# Editing an antibody against an MGMT family protein

The target is an MGMT family protein from a Paracoccaceae bacterium, possibly a single domain of it. The antibody Fv is modelled against a lysine-rich site spanning a helix and nearby loops.

Target sequence: MQKANKSDFACKVVNELNNIPKGKILTYGDISIKIKGNKDSSQAVGQAIKSETESNNTFPWWRVVFATMKPKEGAKKYLKNEGIFIHNGQVQHYFLDK

Starting design: VH: EVKLVESGGGLVQPGGSLTLSCATSGFTFSDSAMYWVRQTPEKRLEWVAYINDDGNVKYYSDAVKGRFTISRDNAKNTLFLQMSRLKSEDTAVYYCARDDLESLDYWGQGTSVTVSS VL: DVVMTQTPLSLPVSLGDQASISCRSSQSLVDDYGNSYLHWYLQKPGQSPKLLIYKVSNRASGVPDRFSGSGSGTDFTLKISRVEAEDLGVYFCSQDSYDNMLTFGGGTKLEIK

A model of the two together, with the target as the first chain:
């Protein structure tokens, strides 16, 4: 069981999500850049979030969106609670934590 | 267990003002978004206002925007609806309801507001 | 605004009958993942509405399995397999999809013949 690599990278992903302020979002690519300096790990970010949400959902998984600005499945009510409006299935670029 | 109790309804003249309260217990109020929903004399249900868990995000239906203000006091577990410039079409039973991030899972018993000249 | 249309307006039944209530939305309620944000509430005589079914087919806590919901997109159905006296009242559908705030159907009154 190869836990060491997944655990270290997954911890970095969760830590970056926890740093996103309430009312703001980042893309998977934005998280990859923060961890690796480029967007090449965007899919690995997505897999880490999926895995960690299955075991622990107390981190703000809803604050990460696709490059198209579409929210993750199930994020609607969480984003609404944070004042993040979805229009035509997309979060507006104004909400990016840049 | 979960209890929502509205109060402050009554008879008021057009152009008047009224403040509704919703006292809550049996859950962590500060973790929940809340709604006001009204039921007209024709028994139609209409959304009135929304407030998020910390009170910083508020939305209003077009029918009440600019006239009603939703607020909350999380220390006192109480939701409010301040109504001004009341019209006859605001006559309804007003419910507070808890948002469980899926739907409105608990509703209060309602308080009646009648706007009549 | 999303308009929710319920039929029938009134549904007289005998106890033990099957009942079926329709709800149609003016716009699709399905998101990019196939979830539809359609809920059912029951208002018994003299009471406030109570959540019955959320997201089409999920029964709220304490709701008997004789209640079932189905549908997708714009057309939804609530079914009661054997009507009991405590099932009488007015049924409302509602939606709270991504781009729209909460709206309700006009109600269907379930009553004894």
């Amino acid at each position: 069981m190869q836990k060491a690599n997944k655990s270290d990278f997954a911890c970095k992903v969760v830590n970056e999500l926890n740093n996103i302020p309430k009312g703001k979002i980042l893309t998977y690519g934005d998280i990859s850049i923060k961890i690796k300096g480029n967007k090449d790990s965007s899919q690995a970010v997505g897999q880490a979030i999926k895995s960690e949400t299955e075991s622990n959902n107390t981190f703000p998984w809803w604050r990460v969106v696709f490059a198209t600005m579409k929210p993750k499945e199930g994020a609607k009510k969480y984003l609404k609670n944070e004042g993040i409006f979805i229009h035509n299935g997309q979060v507006q670029h104004y909400f990016l934590d840049k | 267990e979960v209890k929502l109790v509205e109060s402050g309804g009554g008879l008021v003249q057009p152009g008047g003002s009224l403040t509704l309260s919703c006292a809550t217990s049996g859950f962590t109020f500060s973790d929940s978004a809340m709604y006001w929903v009204r039921q007209t004399p024709e028994k139609r249900l209409e959304w009135v206002a929304y407030i998020n868990d910390d009170g910083n995000v508020k939305y209003y239906s077009d029918a009440v925007k600019g006239r009603f203000t939703i607020s909350r006091d999380n220390a006192k577990n109480t939701l409010f609806l301040q109504m001004s410039r009341l019209k006859s079409e605001d006559t309804a039973v007003y419910y507070c309801a808890r948002d469980d991030l899926e739907s409105l899972d608990y509703w209060g018993q309602g308080t009646s507001v009648t706007v009549s000249s | 605004d999303v308009v929710m249309t319920q039929t029938p307006l009134s549904l007289p039944v005998s106890l033990g009958d099957q009942a079926s209530i329709s709800c149609r939305s003016s716009q699709s309620l399905v998101d990019d993942y196939g979830n539809s944000y359609l809920h059912w509430y029951l208002q018994k005589p003299g009471q406030s509405p109570k959540l019955l079914i959320y997201k089409v087919s999920n029964r709220a806590s304490g709701v008997p399995d004789r209640f079932s919901g189905s549908g997708s997109g714009t057309d939804f159905t609530l079914k009661i397999s054997r009507v009991e006296a405590e099932d009488l009242g007015v049924y409302f559908c509602s939606q709270d999809s991504y781009d729209n705030m909460l709206t309700f159907g006009g109600g269907t009154k379930l009553e004894i013949k």

All structures and shifts in binding here come from computation, not measurement. Numbering is sequential along each chain, and each trial edits the parent sequence, the best design so far.

## Trial 1. What do heavy-chain D53H and light-chain D32Q/S97Q do?

Prediction: They are predicted to weaken binding greatly. Heavy-chain D53 and D54 both lose their salt bridges to target K22, although the new histidine packs against it. Light-chain Q32 gives up the salt bridge to target K70, while light-chain Q97 adds a backbone hydrogen bond to target K76. Lost charge pairing is a plausible cause, but no change is isolated.

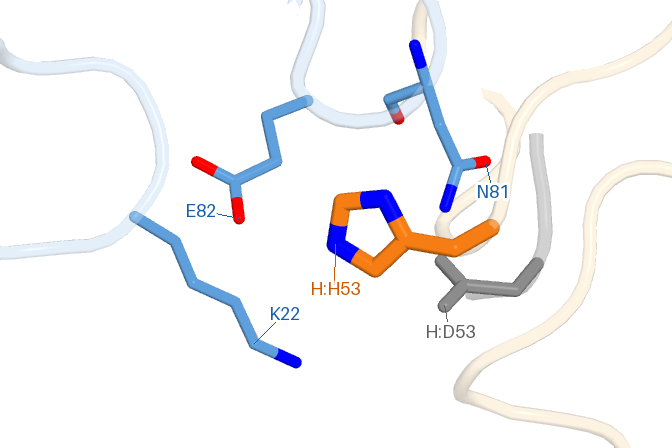
Heavy-chain D53H beside target K22, N81 and E82, with the old side chain gray, the new one orange and target residues blue. These views use one predicted model apiece and draw its polar contacts as dashes; a bond that most other predictions lack is treated as absent in the text.

## Trial 2. How does light-chain D32N/D96N fare?

Prediction: The predicted effect is strongly negative. In the parent sequence, these aspartates pair with target K70 and K77, respectively. Asparagine has a similar shape but no charge, which suggests that charge matters at one or both positions. The variant cannot be placed reliably, so its contacts are unknown.

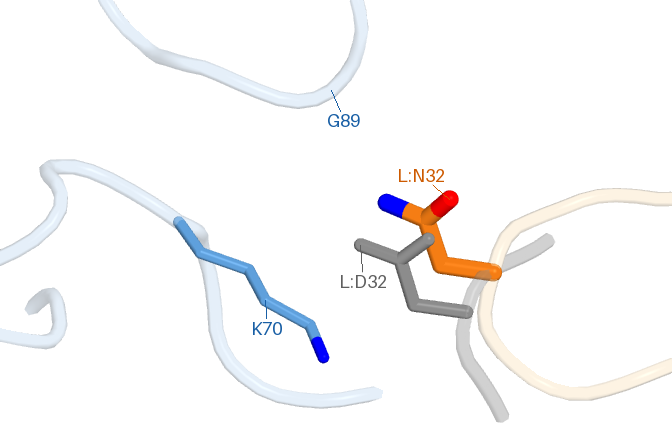
Light-chain D32N with target K70 and G89.

## Trial 3. What follows from heavy-chain E102D and light-chain Y33R?

Prediction: Predicted affinity is far lower, with no trustworthy binding geometry. Heavy-chain E102 only grazes target K77, whereas light-chain Y33 lies against target K72 and E73 and hydrogen-bonds to the backbone of P71 and E73. Losing the tyrosine seems the likelier problem, though both changes could contribute.

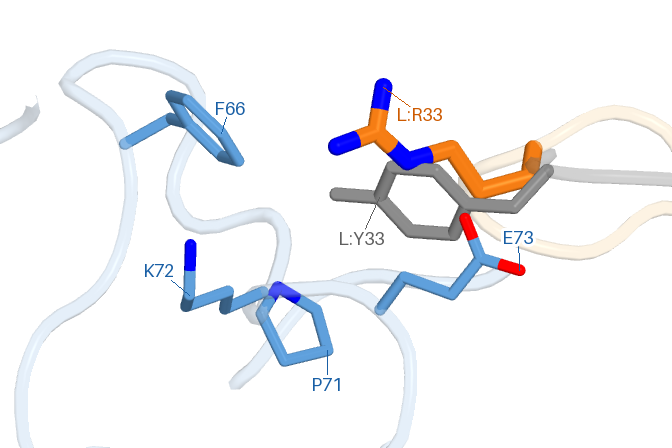
Light-chain Y33R with target F66, P71, K72 and E73.

## Trial 4. What does light-chain Y33D do?

Prediction: This variant is a much poorer predicted binder, and its position on the target is uncertain. An acid might seem suited to nearby target K72, but aspartate is probably too short to reproduce the tyrosine's packing and hydrogen bonds along this loop.

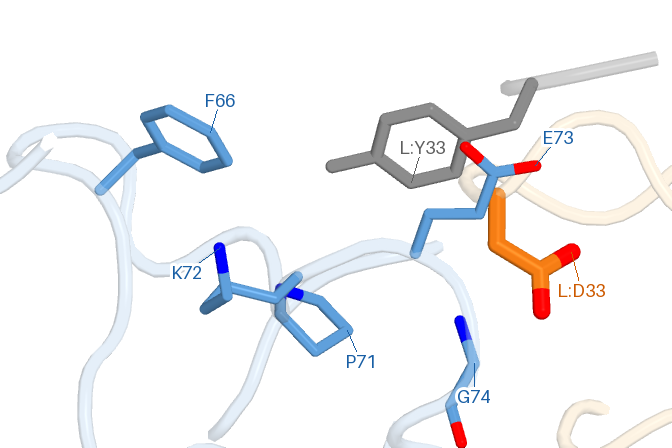
Light-chain Y33D overlaid on the parent pose, with target F66, P71, K72, E73 and G74.

## Trial 5. How does light-chain Y33H compare?

Prediction: It is predicted to diminish binding sharply. Histidine keeps the tyrosine's packing and hydrogen bonds, so local contacts do not explain the drop. Elsewhere, light-chain N35 loses its hydrogen bond to target E73 and light-chain D96 its salt bridge to target K77, while heavy-chain D99 gains a bridge to target K80.

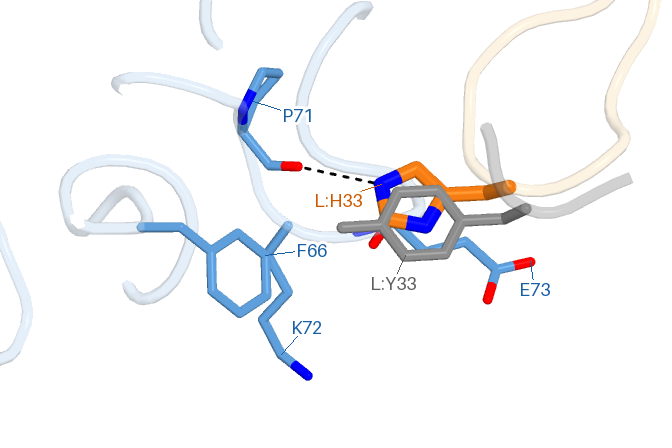
Light-chain Y33H with target F66, P71, K72 and E73.

## Trial 6. What happens with heavy-chain D53W?

Prediction: Predicted affinity is lower. This CDR-H2 change trades a salt bridge to target K22 and a side-chain hydrogen bond to target N81 for packing. The antibody shifts, perhaps to accommodate the ring. Heavy-chain D31 replaces D54 as a partner for target K22, but heavy-chain Y35 loses its hydrogen bond to target K80, and heavy-chain V57 leaves target G83.

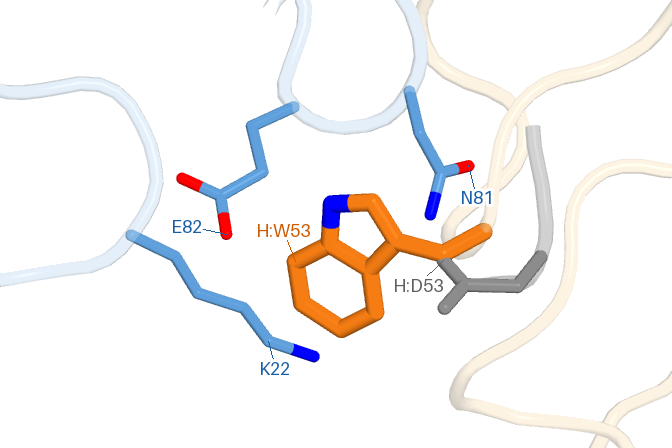
Heavy-chain D53W with target K22, N81 and E82.

## Trial 7. What about heavy-chain D54N/L101I and light-chain Y98W?

Prediction: Predicted affinity is about the same, so the parent sequence stays. The tryptophan extends CDR-L3 packing from target I86 to H87, N88 and G89. However, heavy-chain N54 loses the salt bridge to target K22, and heavy-chain I101 the contact with target Y78. These and other gains and losses may cancel.

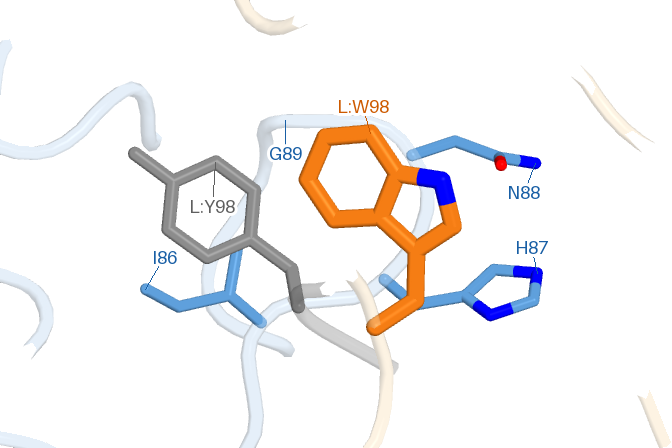
Light-chain Y98W with target I86, H87, N88 and G89, the parent overlaid on the new pose.

## Trial 8. How do heavy-chain N52M and light-chain Y98R/D99A fare?

Prediction: The result is a far poorer predicted binder, with no dependable model of the complex. Methionine cannot make the side-chain hydrogen bond from heavy-chain N52 to the backbone of target N81. Arginine replaces a ring resting on target I86, and both light-chain changes make the antibody more positive opposite a basic surface. Any of these could hurt.

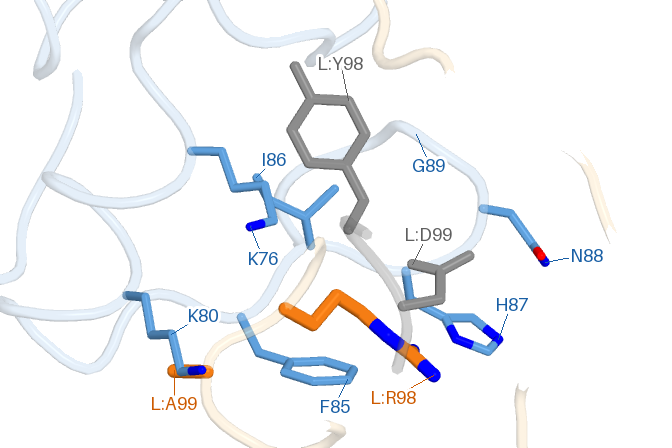
Light-chain Y98R/D99A overlaid on the parent pose, with target K76, K80 and F85 through G89.

## Trial 9. What do heavy-chain A33M and light-chain S97K do?

Prediction: They are predicted to strengthen binding, and both enter the parent sequence. In CDR-H1, alanine scarcely reaches target N81, while the longer methionine packs against N81 and K77, apparently filling a gap. Light-chain K97 gains a hydrogen bond to target K76 through its backbone, which does not require lysine. Either change could be responsible.

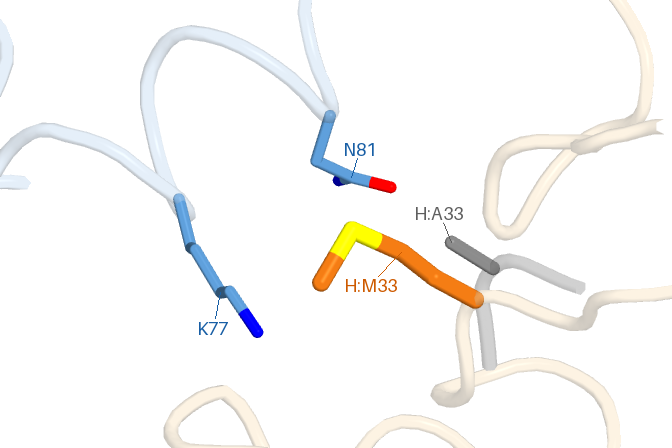
Heavy-chain A33M with target K77 and N81.

## Trial 10. What follows from heavy-chain D53S/D100E and light-chain A60F?

Prediction: The predicted effect is positive, and all three changes carry forward. Serine gives up the salt bridge to target K22 but keeps the hydrogen bonds to target N81. Neither of the other positions touches the target steadily, before or after. Heavy-chain D99 switches its salt bridge from target K77 to K80, heavy-chain M33 also reaches that lysine, and heavy-chain E102 settles against target K77. This rearrangement may help, but cannot be traced to one change.

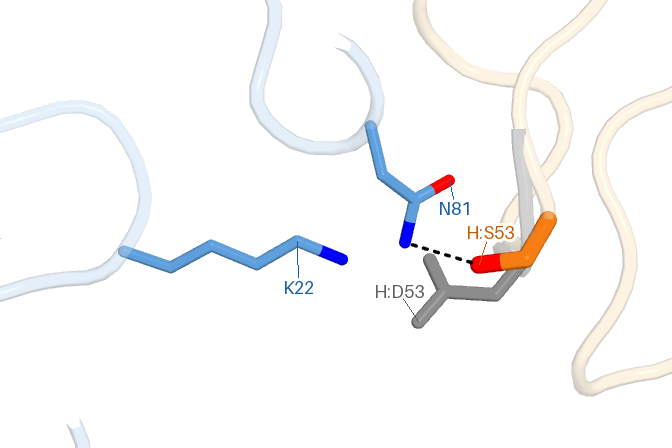
Heavy-chain D53S with target K22 and N81.

## Trial 11. What does heavy-chain N52R do?

Prediction: It is predicted to weaken binding severely, leaving the new contacts unresolved. The parent's asparagine fits against target N81 and hydrogen-bonds to its backbone. Arginine probably crowds that spot, as methionine may have in trial 8, and brings positive charge near the target's lysines.

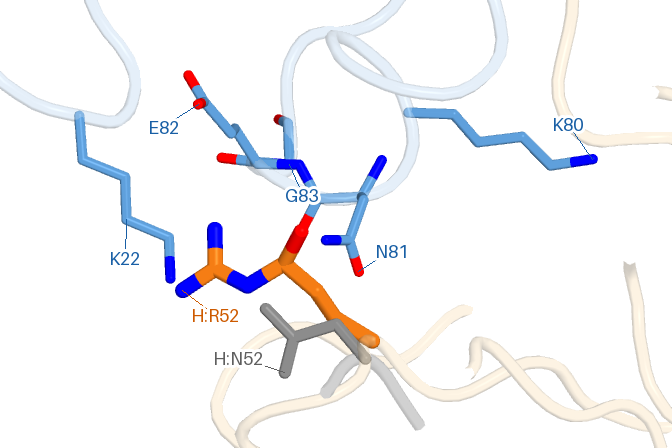
Heavy-chain N52R with target K22, K80, N81, E82 and G83.

## Trial 12. What about heavy-chain N52R and light-chain D32I/Y33K?

Prediction: Predicted affinity is much lower, and no convincing arrangement emerges. The changes replace the residues that hold target N81 and the loop from K70 to E73. Because heavy-chain N52R is so damaging alone, this trial says little about the light-chain pair.

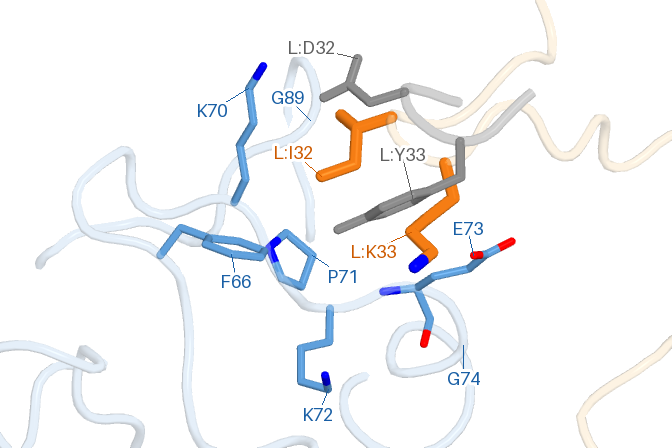
Light-chain D32I/Y33K overlaid on the parent pose, with target F66, K70 through G74, and G89.

## Trial 13. How does light-chain N100P fare?

Prediction: It is predicted to boost binding and joins the parent sequence. Proline touches target F85, just as asparagine does. The gains lie nearby: light-chain D99 now packs and forms a salt bridge with target K80, and heavy-chain Y35 adds packing against the same lysine. Proline restricts the backbone, so it may hold CDR-L3 in a shape that positions its acidic neighbor well.

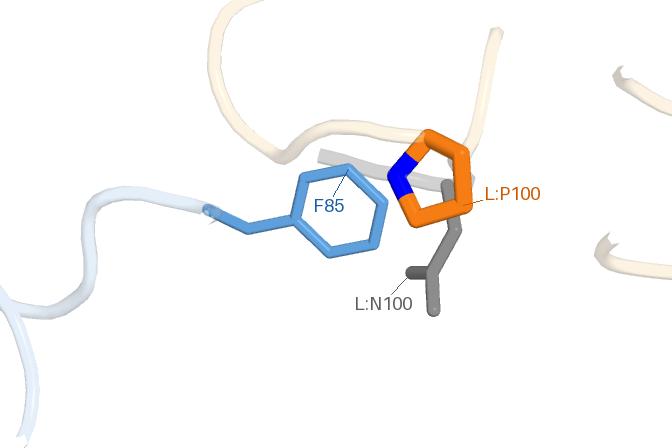
Light-chain N100P with target F85.

## Trial 14. What does light-chain Y33R do on its own?

Prediction: The variant is a poorer predicted binder. Arginine lies against target F66 and K70, giving up the tyrosine's packing with K72 and E73 and its hydrogen bonds to the loop backbone. Light-chain N35 also loses its bond to target E73. New heavy-chain packing elsewhere apparently does not compensate.

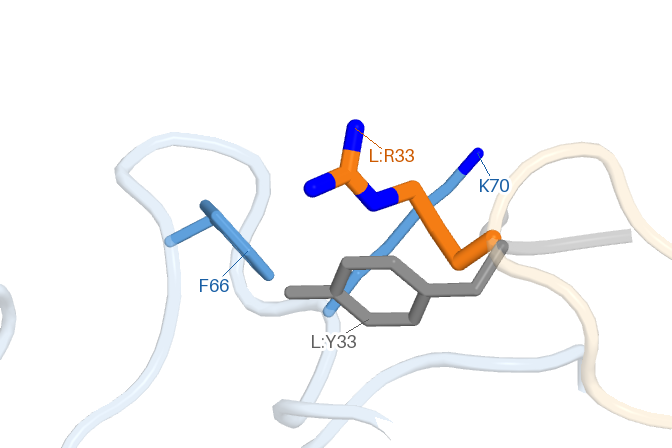
Light-chain Y33R with target F66 and K70, the parent overlaid on the new pose.

## Trial 15. What happens with light-chain D99P?

Prediction: The predicted effect is negative. Proline packs against target K76, K80 and F85, but cannot make the aspartate's salt bridges to those lysines. Charge pairing seems worth more here than packing alone, though backbone restriction could also contribute.

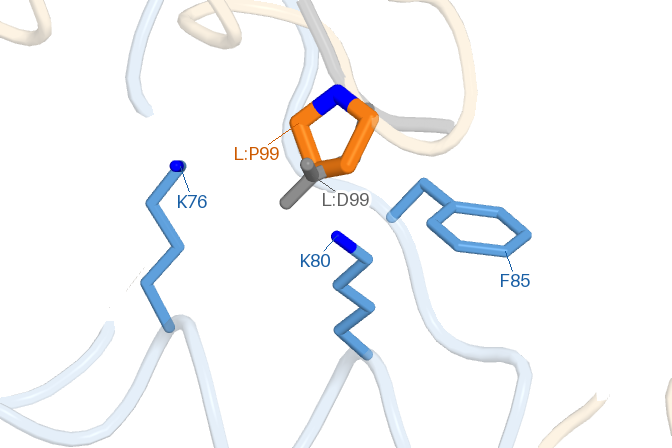
Light-chain D99P with target K76, K80 and F85.

## Trial 16. How does heavy-chain S53G compare?

Prediction: The predicted effect is roughly neutral, and serine stays. Glycine keeps the backbone hydrogen bond to target N81 and loses the side-chain one, suggesting that the hydroxyl adds little.

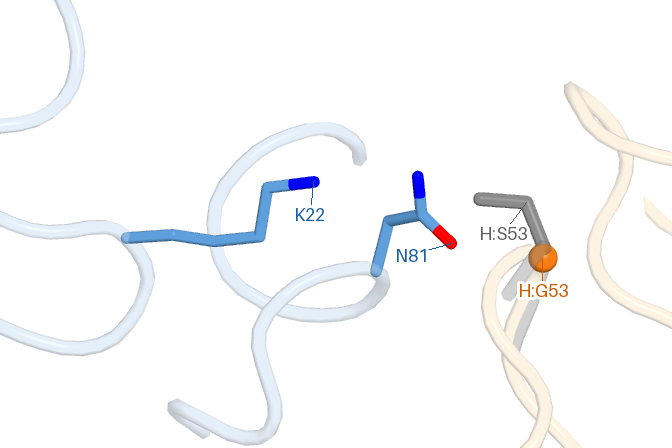
Heavy-chain S53G with target K22 and N81.

## What this target wants from a binder

The best design comes from trial 13 and carries heavy-chain A33M/D53S/D100E and light-chain A60F/S97K/N100P. It is a far better predicted binder than the start, with a confidently modelled interface.

Final sequence: VH: EVKLVESGGGLVQPGGSLTLSCATSGFTFSDSMMYWVRQTPEKRLEWVAYINSDGNVKYYSDAVKGRFTISRDNAKNTLFLQMSRLKSEDTAVYYCARDELESLDYWGQGTSVTVSS VL: DVVMTQTPLSLPVSLGDQASISCRSSQSLVDDYGNSYLHWYLQKPGQSPKLLIYKVSNRFSGVPDRFSGSGSGTDFTLKISRVEAEDLGVYFCSQDKYDPMLTFGGGTKLEIK

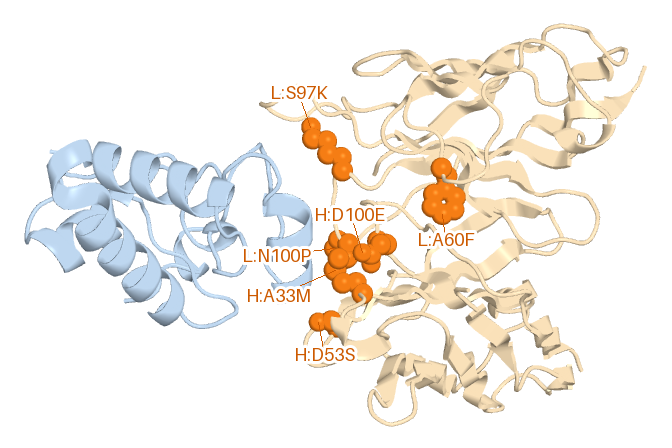
The final complex, with the target pale blue, the antibody pale orange and side chains that differ from the start as orange spheres.

The predictions favor acids and aromatic rings around the target's lysines. Target K80 is central, pairing with D99 of both antibody chains and enclosed by heavy-chain M33, Y35 and Y50. Light-chain D99 also pairs with target K76 and appears to benefit from proline at position 100, while heavy-chain D54 pairs with target K22.

They also favor side chains that hydrogen-bond to the target's backbone: tyrosine at light-chain 33 for P71 and E73, and asparagine at heavy-chain 52 for N81. At heavy-chain 53, a small serine or glycine suffices.

The changes to avoid, according to these predictions, are bulky residues at heavy-chain 52 or 53, replacement of light-chain Y33, even by histidine, and loss of the acid at light-chain 99. Light-chain D32 and D96 also look worth keeping, although neither is tested alone.